# Reshaping a minibinder against a STAS/SEC14 domain protein

The target, a STAS/SEC14 domain-containing protein from the Patescibacteria group: MSKDDKNLDIKVGAGNILNLTIAGDISGSNMAKLTEWIQEVKQSILDLHKKTGDRVLCLVDITGLEKYDPEAITILADMMKENEPHIKKTATFGGSKYVVLAEDVVVALSGRKNLKGFEKKEKALAWLNGEDEAAEADPEVEL

The starting binder, 73 residues long: SPPTEAQLKKAIAINKKMITENNEAIAEAKVDDSISDEERKRKLDEYRFHLKMAKILVKLFKKQVAEIRAAAN

Computed backbone of the complex, before any changes:
Amino acid sequence: MSKDDKNLDIKVGAGNILNLTIAGDISGSNMAKLTEWIQEVKQSILDLHKKTGDRVLCLVDITGLEKYDPEAITILADMMKENEPHIKKTATFGGSKYVVLAEDVVVALSGRKNLKGFEKKEKALAWLNGEDEAAEADPEVEL
Amino acid sequence: SPPTEAQLKKAIAINKKMITENNEAIAEAKVDDSISDEERKRKLDEYRFHLKMAKILVKLFKKQVAEIRAAAN
Repeated sequence: MSKDDKNLDIKVGAGNILNLTIAGDISGSNMAKLTEWIQEVKQSILDLHKKTGDRVLCLVDITGLEKYDPEAITILADMMKENEPHIKKTATFGGSKYVVLAEDVVVALSGRKNLKGFEKKEKALAWLNGEDEAAEADPEVEL
Repeated sequence: SPPTEAQLKKAIAINKKMITENNEAIAEAKVDDSISDEERKRKLDEYRFHLKMAKILVKLFKKQVAEIRAAAN
């Protein structure tokens, strides 16, 4: 995976939250890139777990995801199963309604329950950081 | 470890819902006079992609369910 590939990205953000991007067309010849990226994600999770002593919080930007191969569904579900022992919560944001349905298939195949989808990044972050921040919000915070 | 039969059946149900919703969305977009031809084409391309993927996934997961059932006998 080249460091300039913005479709499949990994960054550690504020609060040691692992920020992942899955975007563009992850089909055809791009499937090899997905497989390599998954290994990088696994290593980033292990490194963060070692650094913090806690299970990892993940934030996944799927705003730009356009196309995928059916194989990507099974590969991502396998990744979610393998990483489950080291993940506390995963929040996704920005997916179209059909991308969200594809995500629901991945979640169903993985059996994971600690993943939640959000329309906006701010709500995803609030959930990852705990509900205590939302307790101060007015009722109009709902989106 | 591979998905369970229950997980595969849930995934099949989600994809069958996607098939139904995309067929309805395609039919509606074809006759929607409130959108431009460019927007109609964009919508149809999107819906047809997801319809195709959902049909492929239903077939794939049904095959995997059958394999699980055969192995259990």

The site was largely hydrophobic. Binder helix 1 lay along the target's helical stretch from Y98 to L109, which includes L101, D104, V105 and A108. Helix 2 shared that stretch and also covered the target's K67, Y68 and P70, while the binder's N-terminal loop reached target K81 and L109.

All structures and binding changes described here were computed, and none was measured in the lab. Each mutant was built on, and compared with, the best design so far, called the incumbent. Swaps always refer to binder residues.

## 1. K17R, F49H and V65I

F49, in helix 2, rested against the target's K67 and Y68, while K17 and V65 had no lasting target contact. Predicted affinity rose, and this mutant became the incumbent. H49 kept both contacts and added a hydrogen bond to the Y68 backbone, and binder M18 reached target A102. A ring with a polar nitrogen plausibly suits an exposed loop backbone, though the three swaps share the credit.

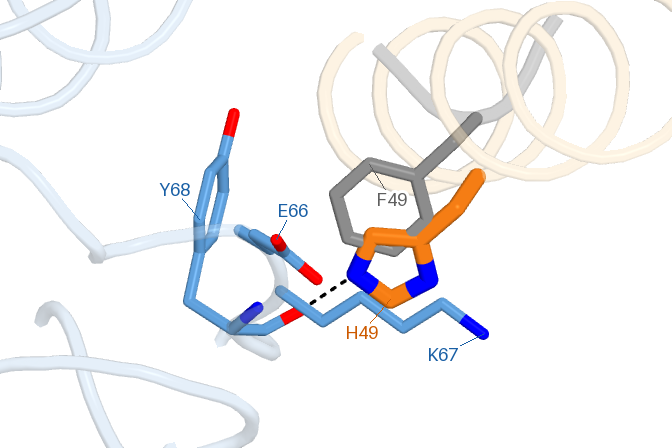
F49H beside target E66, K67 and Y68, with the old side chain gray, the new one orange and target residues blue. Each close-up shows one of several predicted models, with close polar atoms joined by dashes; the text goes by what most predictions agree on, which may be fewer bonds.

## 2. P3V

P3, in the N-terminal loop, lay against target L109. Predicted binding was essentially unchanged, so proline stayed. Valine only grazed the target's K81 and L109, suggesting that close contact at this edge mattered little.

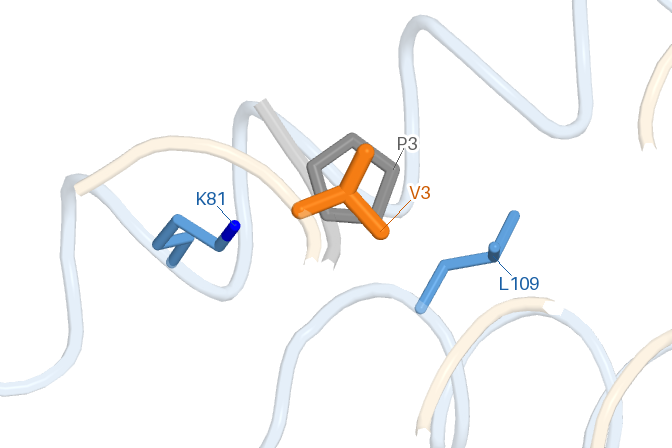
P3V with target K81 and L109.

## 3. K10R, I14E and A25V

Along helix 1, K10 touched target A108, I14 sat against L101, D104 and V105, and A25 met Y98. The predicted loss was large, with no reliable binding pose, and the swaps were dropped. I14E is a likely culprit, since it would put a negative charge among hydrophobic groups and beside the target's acidic D104, but it was not tested alone.

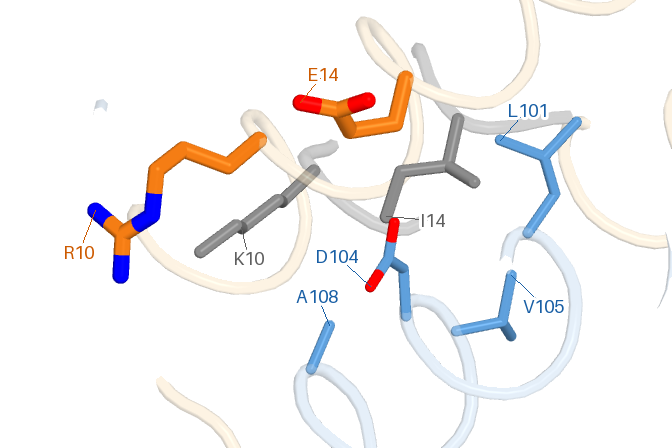
I14E and K10R with target L101, D104, V105 and A108.

## 4. L8G, I14N and N22D

In helix 1, L8 brushed target L109, I14 covered L101, D104 and V105, and N22 leaned on Y98. Predicted affinity fell sharply, and the incumbent stood. The binder shifted: N14 hydrogen-bonded to target D104, D22 lost Y98, and new contacts elsewhere came at the expense of old ones near the N-terminus. A polar bond apparently could not offset the lost hydrophobic packing, and glycine may also have loosened the helix.

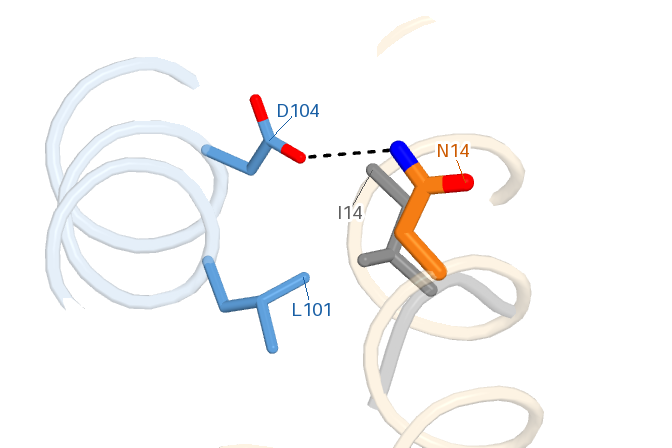
I14N with target L101 and D104, the old binder laid onto the new pose.

## 5. H50L

H50, in helix 2, sat against the target's Y68 and Y98. The modelled interaction got weaker, so histidine was kept. Leucine held on to Y98 alone. A flat, polar ring probably fits between two tyrosines better than a branched aliphatic group does.

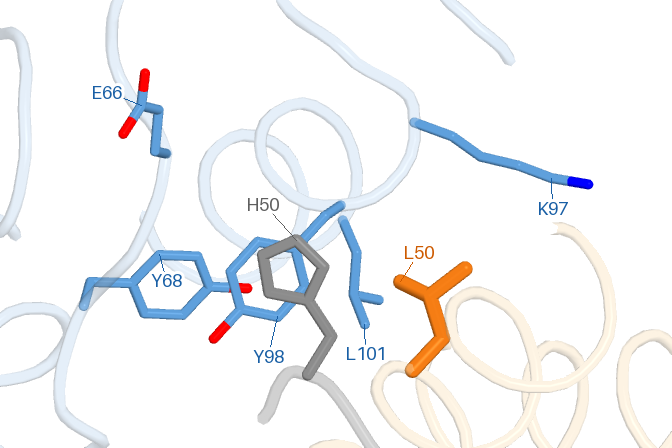
H50L with target E66, Y68, K97, Y98 and L101.

## 6. L8V

L8, early in helix 1, made only glancing contact with target L109. This single swap brought a large predicted loss and was discarded. No dependable pose emerged, which so light a contact does not explain. Valine, like the glycine tried earlier, is smaller than leucine and a poorer helix former, so L8 may support the binder's own fold.

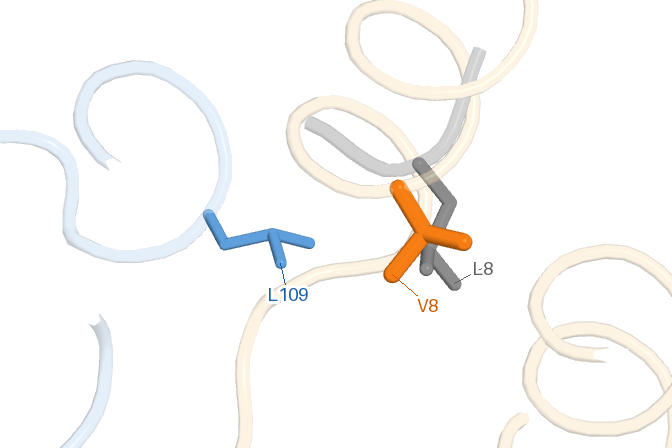
L8V with target L109.

## 7. I14W, M18W and N22W

These residues formed a stripe on helix 1, with I14 against target L101, D104 and V105, M18 against L101 and A102, and N22 against Y98. Predicted binding was greatly reduced, and none of the swaps survived. The complex could not be modelled with confidence. Three tryptophans were probably too bulky for a face already close to the target helix.

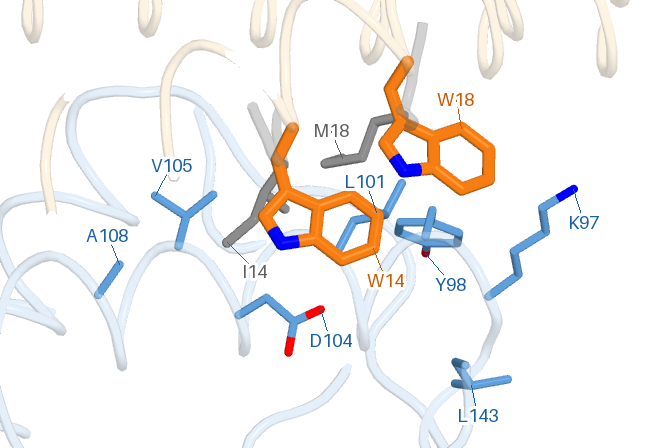
I14W and M18W amid target residues including Y98, L101, D104 and V105.

## 8. I14S, M18P and E46K

I14 and M18 together covered the target's L101, A102, D104 and V105, while E46 in helix 2 skimmed S96. Predicted affinity fell, and the mutant was set aside. In a shifted pose, S14 hydrogen-bonded to target D104, P18 met Y98 and V100, and K46 had no stable partner. Removing two large hydrophobic side chains and putting proline in mid-helix may have unseated helix 1.

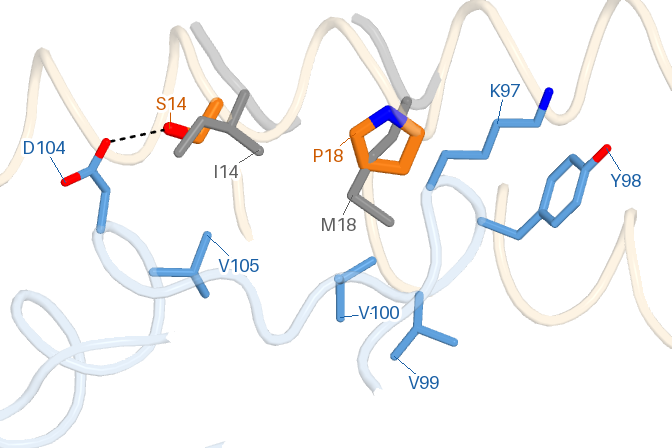
M18P and I14S near target Y98, V100, D104 and V105, the old binder laid onto the new pose.

## 9. H49M

H49 lay against target K67 and Y68 and hydrogen-bonded to the Y68 backbone. The result was a predicted loss, so histidine remained. Methionine gave up those contacts and only brushed target E66. This isolated swap supports the idea that the loop favors a ring able to donate a hydrogen bond.

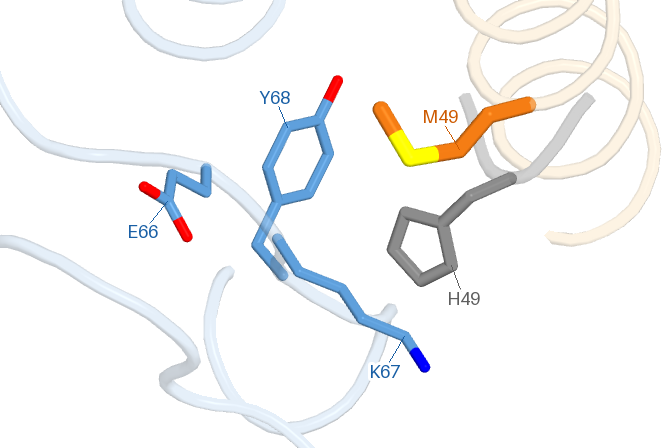
H49M with target E66, K67 and Y68.

## 10. L8T, N22H and Y47E

L8 lightly touched target L109, while N22 and Y47 met target Y98 from the two binder helices. The modelled interaction got much weaker, leaving the incumbent in place. No trustworthy pose was found. Y47E removed an aromatic partner for Y98, but threonine is β-branched like the valine of mutant 6, so L8T alone might have accounted for the loss.

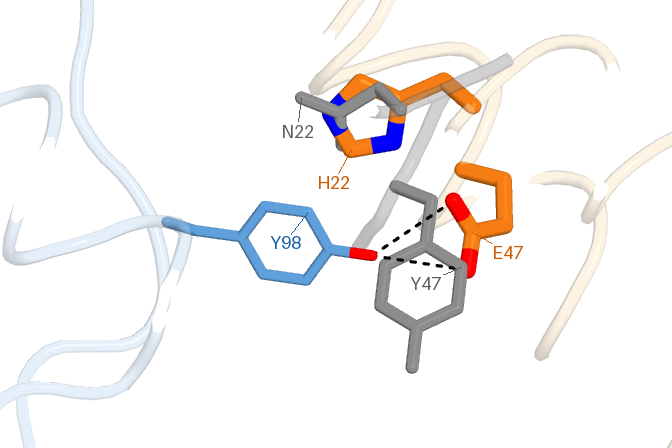
Y47E and N22H with target Y98.

## 11. N15Q, H50E and I56P

N15 in helix 1 grazed target V105. In helix 2, H50 contacted target Y68 and Y98, and I56 contacted P70. Predicted affinity dropped steeply, with no convincing pose, and the swaps were rejected. Proline could have kinked helix 2, and glutamate would replace a ring with a charge between the tyrosines, but these effects could not be separated.

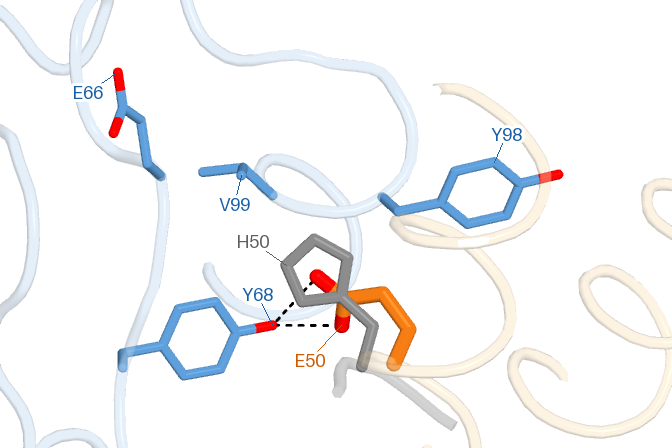
H50E with target E66, Y68, Y98 and V99.

## 12. E21L and E28N

In helix 1, E21 skimmed the target's K97, Y98 and L101, and E28 had no persistent contact. Predicted binding was improved, and both swaps entered the incumbent. L21 touched Y98 and L101 only lightly, but binder M18 now reached Y98 as well. Leucine may suit this hydrophobic rim better than a charged group, although E28N could also have contributed.

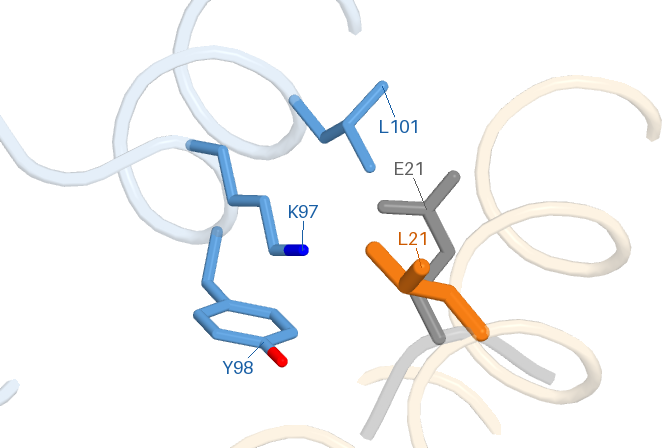
E21L with target K97, Y98 and L101.

## 13. L21F and L57Y

L21 brushed target Y98 and L101, while L57 in helix 2 nestled against P70 and I73. A large predicted loss followed, and both leucines stayed. The mutant had no well-defined pose. Either aromatic ring may have crowded the interface, and tyrosine also brought a hydroxyl to a nonpolar patch.

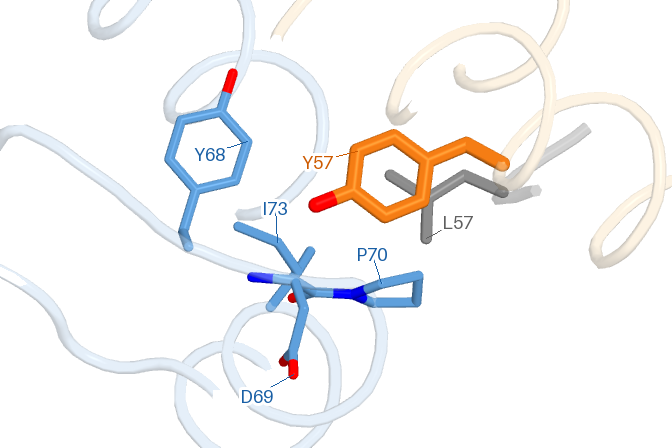
L57Y with target Y68, D69, P70 and I73.

## 14. A11L and I56L

A11 in helix 1 sat against target L109, and I56 in helix 2 against P70. Predicted binding was sharply reduced, so neither swap was kept. No pose could be assigned confidently. Alanine often marks a spot where helices approach closely, making the added bulk at position 11 a plausible cause, though the change of shape at 56 cannot be excluded.

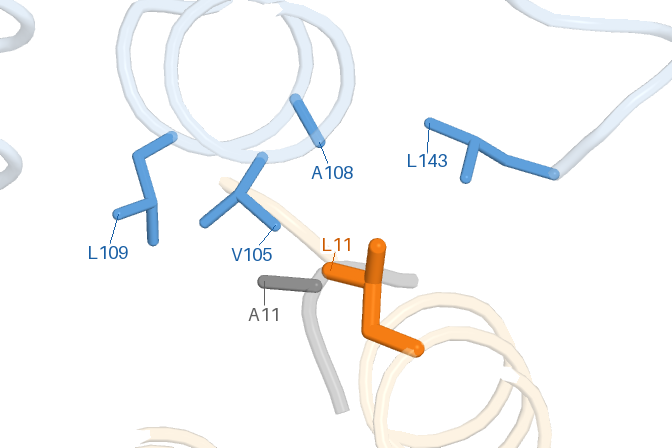
A11L with target V105, A108, L109 and L143.

## 15. A25G

A25, in helix 1, just reached target Y98. Predicted affinity fell, and alanine was retained. Glycine made no lasting contact. Losing the methyl group probably cost both a little packing and some helix stability.

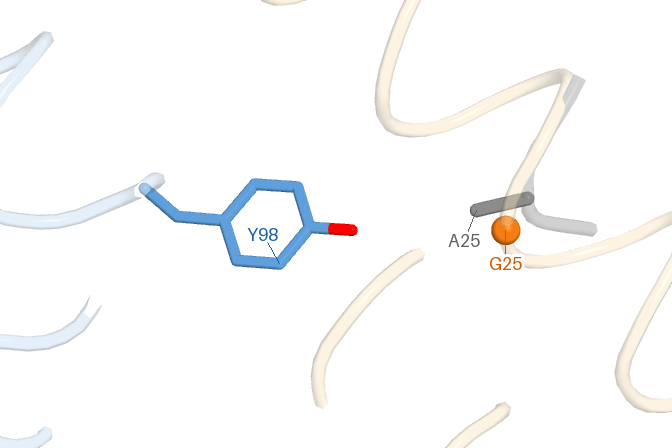
A25G with target Y98.

## 16. L21G and H49A

L21 grazed target Y98 and L101, and H49 held the K67–Y68 loop through packing and a backbone hydrogen bond. The modelled interaction became far weaker, and the incumbent was unchanged. Neither small replacement kept a steady contact. Binder I14 also lost target L101, and N22 and Y47 lost Y98, suggesting that the two truncations together loosened neighboring parts of the interface.

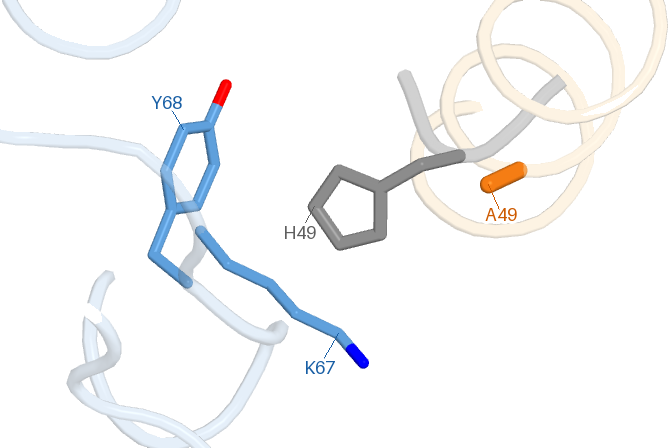
H49A with target K67 and Y68.

## 17. R17K, L57Q and L60F

R17 had no regular target partner. In helix 2, L57 covered target P70 and I73, and L60 brushed T74. Predicted binding was reduced, and the swaps were left behind. Q57 kept P70 but lost I73, while F60 and K17 only skimmed target T74 and L101, respectively. Binder M18 lost target Y98, and M53 lost Y68. A polar amide on a hydrophobic patch is one reasonable, unisolated explanation.

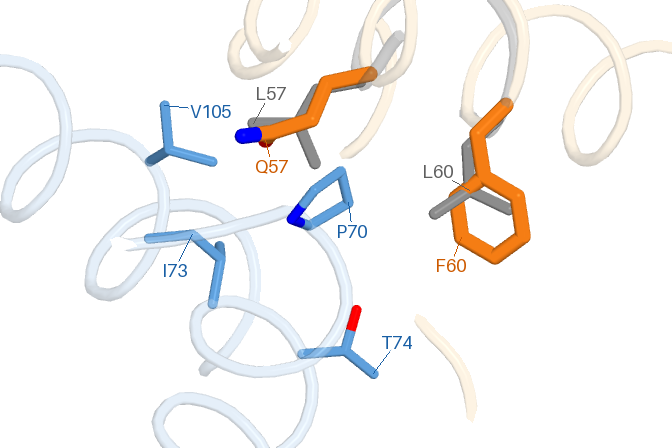
L57Q and L60F with target P70, I73, T74 and V105.

## 18. I14V

I14, in helix 1, spanned the target's L101, D104 and V105. Predicted affinity fell a long way, so isoleucine stayed. Valine, just one carbon smaller, kept D104 and V105 but missed L101, and binder M18 lost target Y98. Together with the earlier polar and bulky replacements, this suggests that the position needs isoleucine's particular hydrophobic reach.

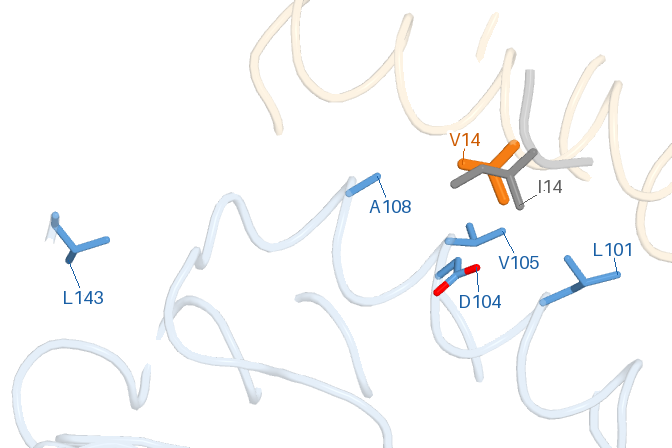
I14V amid target residues including L101, D104 and V105.

## 19. N22A

N22, in helix 1, rested against target Y98. The swap gave a large predicted gain, and the mutant became the incumbent. Alanine touched Y98 only lightly, so added contact does not explain the result. It may have steadied the helix and removed an awkward polar group beside the ring. The aspartate, tryptophan and histidine tried here were all larger, though each came with other swaps.

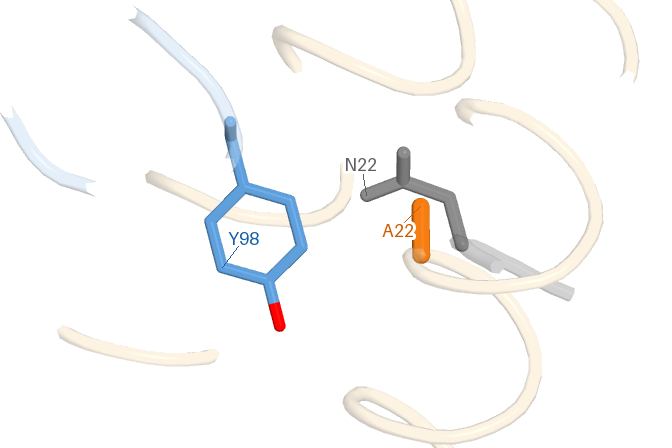
N22A with target Y98.

## The final design and what the target wants

Mutant 19 was the best design overall: SPPTEAQLKKAIAINKRMITLANEAIANAKVDDSISDEERKRKLDEYRHHLKMAKILVKLFKKQIAEIRAAAN

It carried K17R, E21L, N22A, E28N, F49H and V65I. Its interface was modelled with confidence, and its predicted binding was much stronger than that of the starting binder.

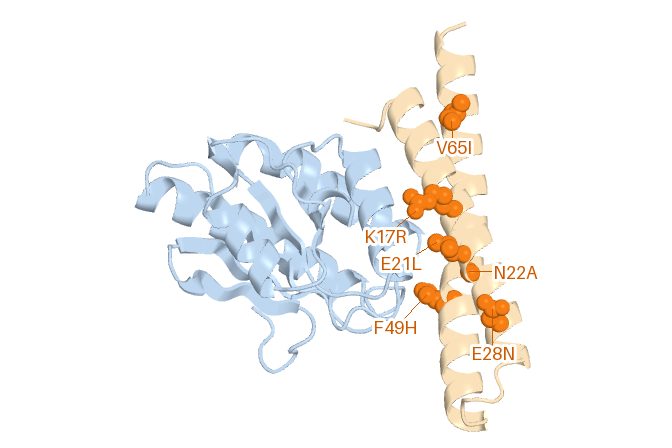
The final complex, with the target pale blue, the binder pale orange and side chains that differ from the start as orange spheres.

On helix 1, the predictions favor a closely fitted hydrophobic face. Single swaps supported isoleucine at 14 against target L101 and V105, alanine at 22 and 25 beside Y98, and leucine at 8, perhaps for the fold. Combined swaps pointed less firmly to a small residue at 11 against target L109, methionine at 18 and leucine at 21.

On helix 2, the predictions favor histidines at 49 and 50, the first bonding to the target's Y68 backbone and the second lying between Y68 and Y98. Y47 against target Y98, I56 and L57 over the target's P70–I73 patch, and F61 against target V105 and L109 also carried the modelled interface, though none was tested alone.

The predictions argue against charged or polar groups on the hydrophobic patches, extra aromatic bulk at close contacts, and glycine or proline within the helices. Even conservative swaps call for care, since L8V and I14V each caused a large predicted loss.